A binder to this site on H/ACA ribonucleoprotein complex subunit 2, from the Leotiomyceta fungi, faces a mixed chemical problem. Helices carrying charged and aliphatic side chains lie beside loops with aromatic rings and exposed backbone. Covering nonpolar surface is generally favorable, but a polar group that loses its water needs a new partner.

The target sequence is: MADQSAAWPLADDALQQEILDLVQQCQHYRQLKKGANEATKTLNRGVSELIILAADTNPLSIVLHLPLLSEDKNVPYVYVKSKTALGRACGVSRAVIAASITSNEGSELAGPIRALRDKIERLAI

The starting binder, a nanobody of 115 residues, is: QLQLVESGGGLVQAGGSMRLSCAASRNIVDYAFGWHRQAPGKQRELVAKIGLKRIHYADSVKGRFTISRDNTKNTVYLQMNSLKVEDTAVYYCAAKDLLSAEVYWGQGTQVTVSS

The two are predicted to dock like this:
Amino acid sequence: MADQSAAWPLADDALQQEILDLVQQCQHYRQLKKGANEATKTLNRGVSELIILAADTNPLSIVLHLPLLSEDKNVPYVYVKSKTALGRACGVSRAVIAASITSNEGSELAGPIRALRDKIERLAI
Amino acid sequence: QLQLVESGGGLVQAGGSMRLSCAASRNIVDYAFGWHRQAPGKQRELVAKIGLKRIHYADSVKGRFTISRDNTKNTVYLQMNSLKVEDTAVYYCAAKDLLSAEVYWGQGTQVTVSS
């Protein structure tokens, strides 16, 4: 399988739960875009704070342009293990392979988003 | 296959400076790089990483170390200033292909900081 080793950086179980909890909050505050195309648009428009990808995307190649684009746009990115779990956090009944947390300086979530970004930046190469 | 060769290590007095180089065997425009270090008896730790535009430093080296890349020379550098005895370690260059996520490691270069 091309395969979870290509899905770098991958969140461990504790970090994954923290990511999914924040995604759910961002959905409630309307600071979330779902889907690979929507995530791409947020990166190109400069409004993305964090990109979340699902490591069990099949084939994973469907989302592999997002890490490269995120690097180009200076936006952190991270994989969670399950597209189904990401979908539930996004508030939909379908799997979600990519999501983007969007900027809002006046949001109550600005602090938590910054804290999570810092944790993700500390992950090894 | 990407090959990485570190150079520039050696002995340096505390407070001194040293620059490490990581030469890659081919074009690096789609690779992210990291410098890691391993002191005796310790686990390997991230020192600094550089993507296409994203740079991150470990707290212990922030303000003292600078990572940079020269894509025309296929080389990544680690400038180390204000060196401390605690910086003594073997320093490793790592590269990740951003398209395939495959990771490559160099053999390492020893840095020894004497008091």
């Amino acid at each position: 399988m091309a395969d979870q080793s290509a899905a770098w950086p991958l969140a461990d179980d504790a970090l994954q739960q923290e990511i999914l909890d924040l995604v759910q909050q961002c959905q409630h505050y309307r600071q979330l875009k779902k889907g690979a195309n929507e995530a791409t648009k947020t990166l190109n428009r400069g409004v993305s704070e964090l990109i979340i990808l699902a490591a069990d995307t099949n084939p994973l190649s469907i989302v592999l342009h997002l890490p490269l684009l995120s690097e180009d746009k200076n936006v952190p990115y991270v994989y969670v293990k399950s597209k189904t779990a990401l979908g539930r956090a996004c508030g939909v009944s379908r799997a979600v392979i990519a999501a983007s947390i969007t900027s809002n300086e006046g949001s109550e979530l600005a602090g938590p988003i910054r804290a999570l970004r810092d944790k993700i930046e500390r992950l090894a190469i | 296959q990407l090959q990485l060769v570190e150079s520039g290590g050696g002995l340096v007095q505390a407070g001194g400076s040293m620059r490490l180089s990581c030469a890659a065997s081919r074009n690096i425009v789609d690779y992210a790089f990291g410098w890691h270090r391993q002191a005796p008896g310790k686990q390997r730790e991230l020192v600094a990483k550089i993507g296409l535009k994203r740079i991150h430093y470990a707290d212990s080296v922030k303000g003292r170390f600078t990572i940079s890349r020269d894509n025309t020379k296929n080389t990544v550098y680690l400038q180390m200033n204000s060196l401390k005895v605690e910086d003594t370690a073997v320093y490793y260059c790592a590269a990740k292909d951003l398209l395939s996520a495959e990771v490559y490691w160099g053999q390492g270069t020893q840095v020894t900081v004497s008091s």

Residues are numbered sequentially along each chain, without an antibody numbering scheme. All structures here are computed, and each substitution's effect is inferred from the predicted interface rather than measured.

We begin with K96D in the binder's CDR3, where Lys96 rests against the target's Trp8. Predicted binding suffers. The variant has no reliable pose, but a short carboxylate is plausibly a poor replacement for lysine's long, positively tipped chain beside an aromatic ring.

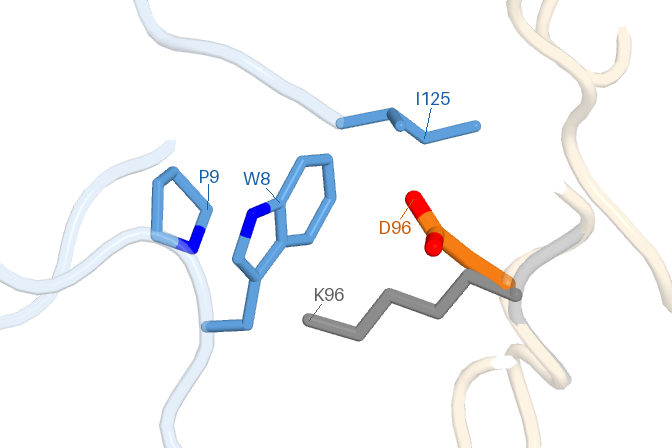
K96D is laid onto the earlier design's pose, with the old side chain gray, the new one orange, and target Trp8, Pro9 and Ile125 blue. Only one of the repeated predictions is pictured each time, with dashes for its possible hydrogen bonds; the text counts only contacts that most of the models share.

H56Y changes a CDR2 histidine that lies against the target's Glu121 and Arg122. Under this substitution, computed affinity holds about steady, and we keep the starting design. Tyrosine touches the same residues, which suggests that either ring can cover this stretch of helix.

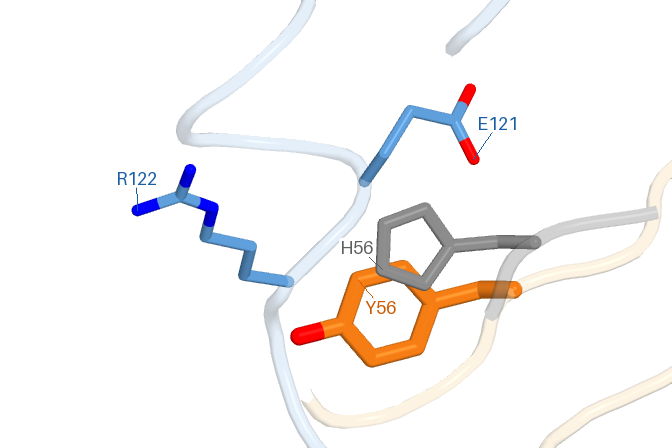
H56Y is shown with target Glu121 and Arg122.

A101K replaces a CDR3 alanine in contact with the target's Ala6. On this prediction, it would make binding weaker. The new contacts are uncertain, though a long, charged chain may be hard to accommodate against the target's N-terminal segment.

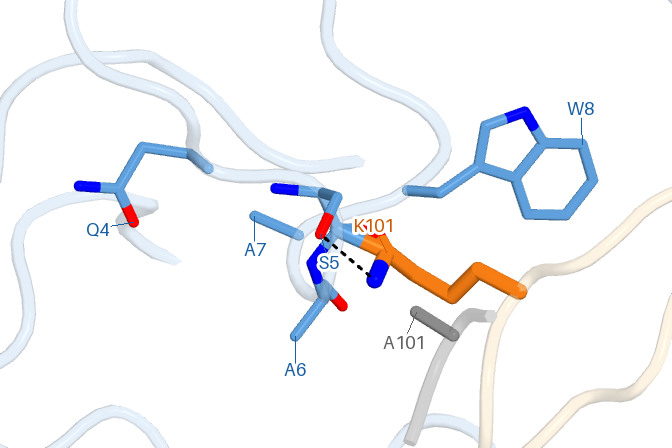
A101K is shown beside target residues Gln4 through Trp8.

In CDR2, Arg54 forms salt bridges with the target's Glu71 and Glu121 and touches Asn74. The binder is changed by R54Y, and what follows is a predicted impairment. The model cannot place this variant with confidence. Tyrosine lacks the positive charge, on which the starting pose may depend.

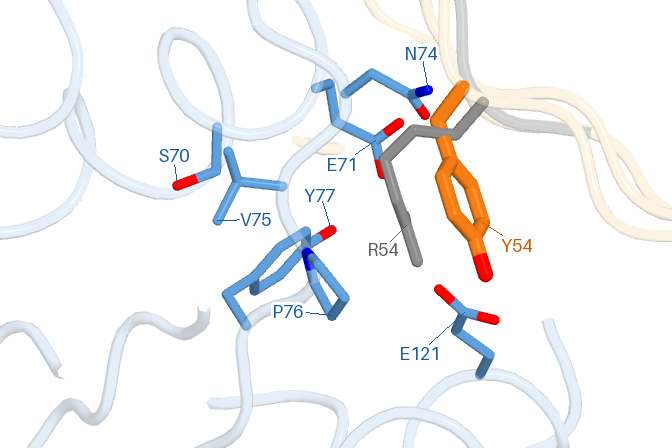
R54Y is shown with target Glu71, Asn74 and Glu121.

K53M alters the neighboring lysine, which lies against the target's Asp72 and hydrogen bonds to its backbone. This likely makes a looser binder than the best design so far. No dependable pose emerges. Methionine has similar reach but no amino group, so the loss of a polar interaction is a reasonable explanation.

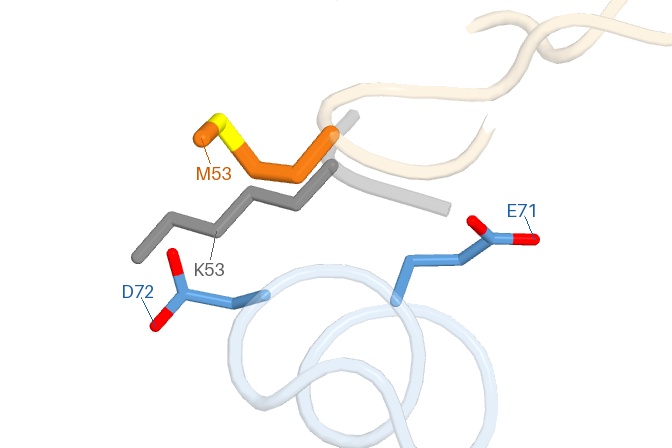
K53M is shown with target Glu71 and Asp72.

L52Y replaces a CDR2 leucine that touches the target's Glu71. This binder is predicted to be comparable to the best design so far, so leucine stays. Tyrosine reaches target Leu68 and Asp72 as well as Glu71, and binder Val103 now meets target Trp8. Broader contact does not necessarily improve a prediction.

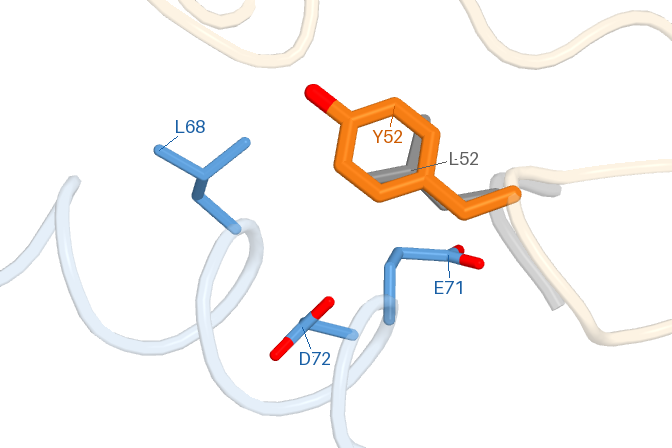
L52Y is shown with target Leu68, Glu71 and Asp72.

L98D changes a CDR3 leucine nestled against the target's Leu68 and Glu71. Modelled binding suffers, and the binder's placement becomes uncertain. Aspartate would remove nonpolar cover from Leu68 and bring a negative charge near Glu71, either of which could be costly.

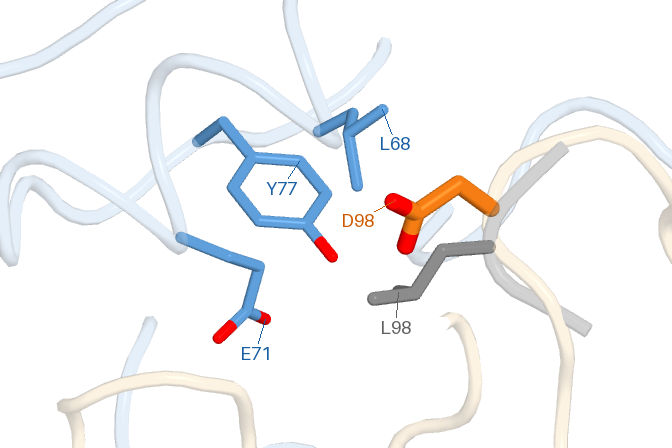
L98D is laid onto the earlier design's pose, with target Leu68, Glu71 and Tyr77.

R54I puts a branched hydrocarbon in place of the arginine that bridges target Glu71 and Glu121. Predicted affinity goes down. There is no trustworthy pose to inspect, but in this sequence context isoleucine apparently cannot make up for the missing salt bridges.

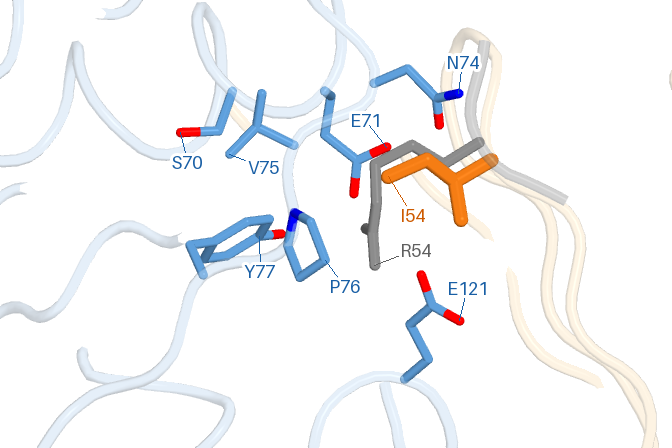
R54I is shown with target Glu71, Asn74, Tyr77 and Glu121.

G51K adds a side chain to a CDR2 glycine that only grazes the target's Glu71. On this prediction, binding would be weaker. The geometry is unresolved. Although a nearby glutamate could attract lysine, there may be too little room, or the loop may need glycine's backbone freedom.

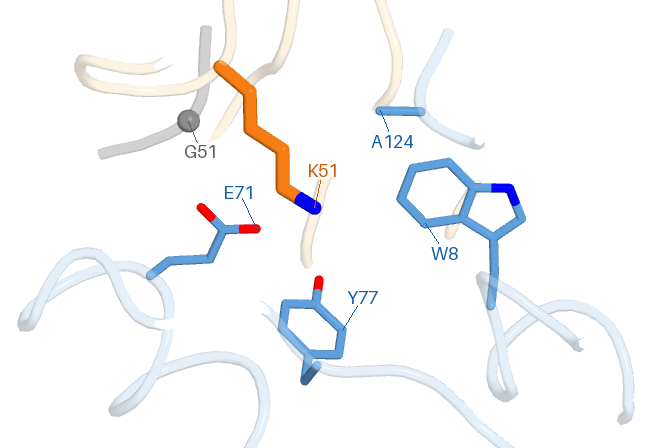
G51K is shown with target Trp8, Glu71, Tyr77 and Ala124.

The binder is next changed by K96W, at the CDR3 lysine that leans on target Trp8. The expected result is impaired binding, with no well-defined pose. Since both aspartate and tryptophan fare worse, lysine's slender shape, its charge, or both may matter here.

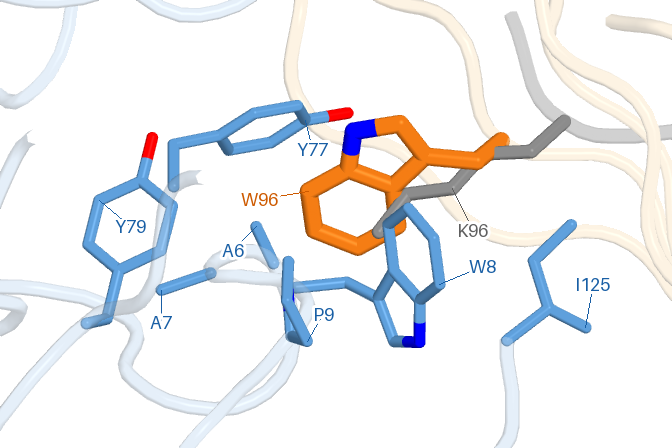
K96W is shown with target Trp8, Tyr77, Tyr79 and Ile125.

R54H exchanges the arginine paired with target Glu71 and Glu121 for a small ring. The design is likely a looser binder than the best so far, and its contacts cannot be assigned reliably. Histidine is shorter and mostly neutral, so it probably cannot span those glutamates.

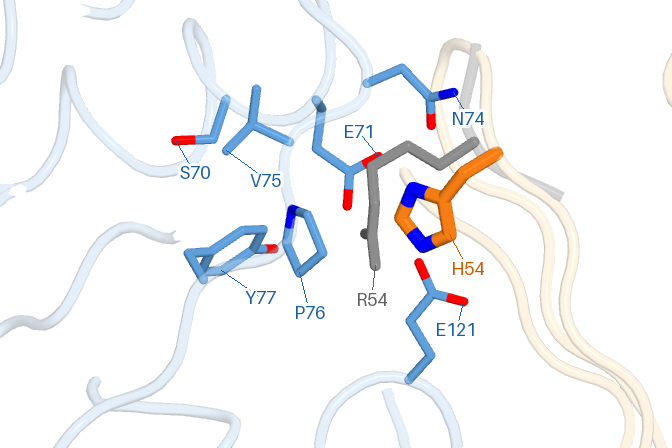
R54H is shown with target Glu71, Asn74 and Glu121.

R54W gives the same salt-bridging position a large aromatic side chain. This binder is a weaker predicted candidate than the best design so far, again without a settled pose. Bulk does not appear to replace what arginine supplies in the starting design.

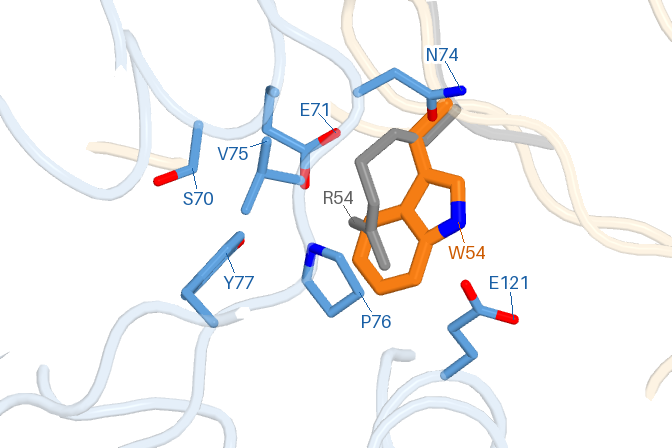
R54W is shown with target Glu71, Asn74, Pro76 and Glu121.

A101P replaces the CDR3 alanine that touches target Ala6. Predicted binding improves greatly, and this becomes the best design so far. Pro101 lies against the target's Gln4 and Ser5. Elsewhere, binder Ala32 meets target Trp8, the backbone of binder Arg54 hydrogen bonds to target Glu71, and framework Asp59 forms a salt bridge with target Arg122. Binder Lys53 loses its hydrogen bond to the target's Asp72 backbone, and binder Leu98 loses contact with Glu71. Proline restricts backbone rotation, so it may shape CDR3 in a way that seats the whole binder better.

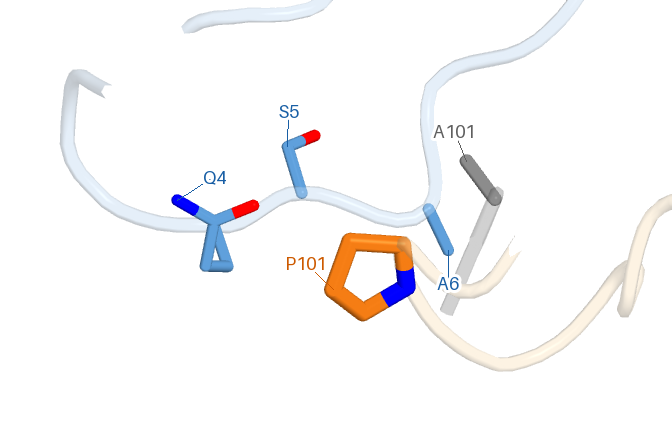
A101P is shown with target Gln4, Ser5 and Ala6, the old binder laid onto the new pose.

R54I is now made in the design carrying A101P. Here Arg54 bridges target Glu71 and Glu121, touches Asn74, Val75 and Pro76, and hydrogen bonds to the Val75 backbone. Under this substitution, computed affinity goes up, and we carry it forward. Ile54 keeps the hydrogen bond from its own backbone to Glu71 and sits against target Glu71, Asn74 and Tyr77, while binder Lys53 gains contact with Glu71. The same substitution fares worse in the starting design. Perhaps, once Pro101 helps seat the binder, the salt bridges become dispensable and nonpolar contact with Tyr77 is worth more.

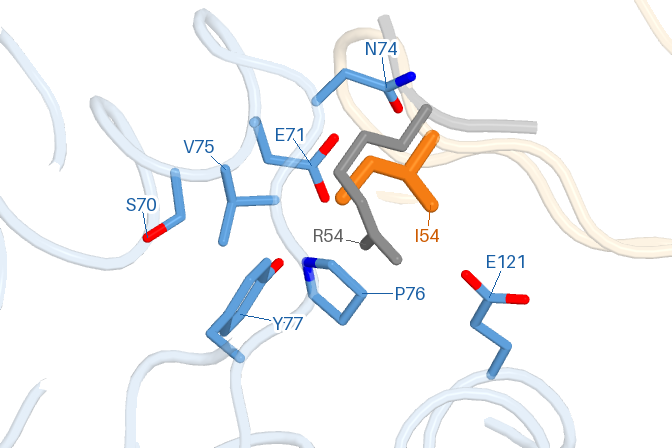
R54I is shown with target Glu71, Asn74, Val75, Pro76, Tyr77 and Glu121.

K49D reverses the charge of a CDR2 lysine that hydrogen bonds to the backbone of target Glu121 and Leu123. On this prediction, binding would be far weaker, so lysine stays. The pose shifts, bringing binder Asp49 and His36 against target Trp8 and binder Lys96 against Ala6. Binder Ala32, Leu46 and Lys53 lose their respective contacts with target Trp8, Ala124 and Glu71. Aspartate's carboxylate cannot donate hydrogen bonds to backbone carbonyls, so the substitution probably releases an anchor near the target's C-terminus.

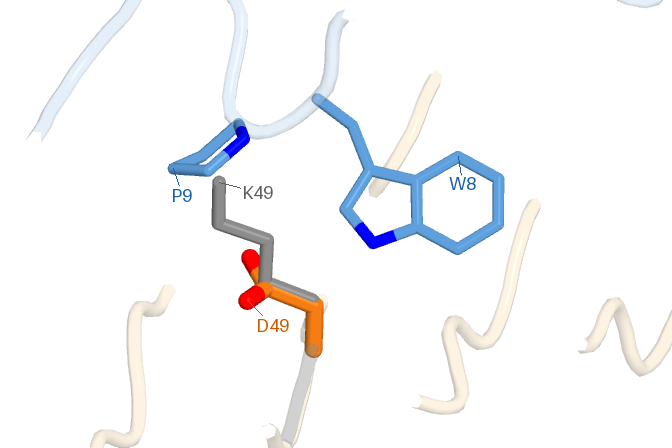
K49D is shown with target Trp8 and Pro9, the old binder laid onto the new pose.

The binder carrying A101P+R54I is changed by A32V, at a CDR1 alanine that touches target Trp8. What follows is a predicted enhancement, and the substitution is kept. Val32 still meets Trp8, and its extra methyl groups may fill the space beside the ring more fully. CDR2 also adjusts and may contribute: Leu52 reaches target Asp72, while Lys53 reaches Asn74 and trades its earlier contacts with Glu71 for a hydrogen bond between their backbones.

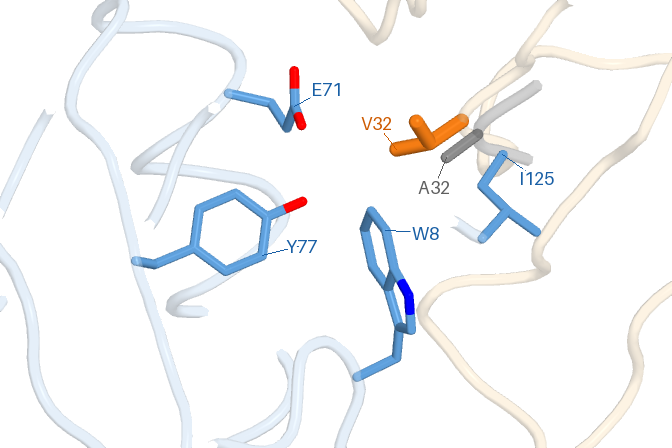
A32V is shown with target Trp8, Glu71, Tyr77 and Ile125.

The best design overall is A32V+R54I+A101P. Its interface is modelled with confidence, and its predicted binding is far better than that of the start.

Its sequence is: QLQLVESGGGLVQAGGSMRLSCAASRNIVDYVFGWHRQAPGKQRELVAKIGLKIIHYADSVKGRFTISRDNTKNTVYLQMNSLKVEDTAVYYCAAKDLLSPEVYWGQGTQVTVSS

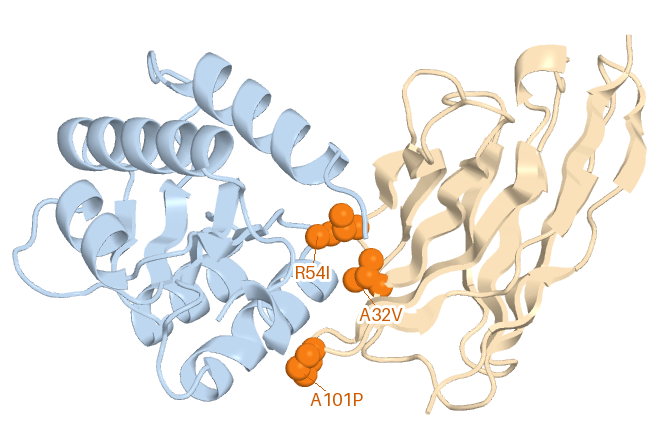
The final complex shows the target in pale blue and the binder in pale orange, with side chains that differ from the start as orange spheres.

What does this target want from a binder? The predictions favor close nonpolar cover for its Trp8, supplied by binder Val32, Leu98 and the long chain of Lys96. Leu98 also covers target Pro67, Leu68 and Tyr77. Against the target's N-terminal segment, proline is favored at binder position 101. At the target's other end, the predictions favor a hydrogen bond donor, binder Lys49, facing the backbone of Glu121 and Leu123. Nearby, framework His36 and Leu46 cover target Ile125 and Ala124, and Asp59 pairs with target Arg122, although no substitution tests these framework contacts.

Along the target's acidic Glu71 and Asp72, the favored binder residues are lysine at 53 and glycine at 51. Position 54 depends on context: arginine is preferred in the starting design, and isoleucine once Pro101 is present. Tyrosine is tolerated at 52 or 56 in the starting design, without a clear gain.

The predictions argue against aspartate at binder positions 49, 96 and 98, lysine at 51 and 101, methionine at 53, and the aromatic replacements tried at 54 and 96. Most of those comparisons come from the starting design alone, and position 54 shows that a preference can reverse after a change in another loop.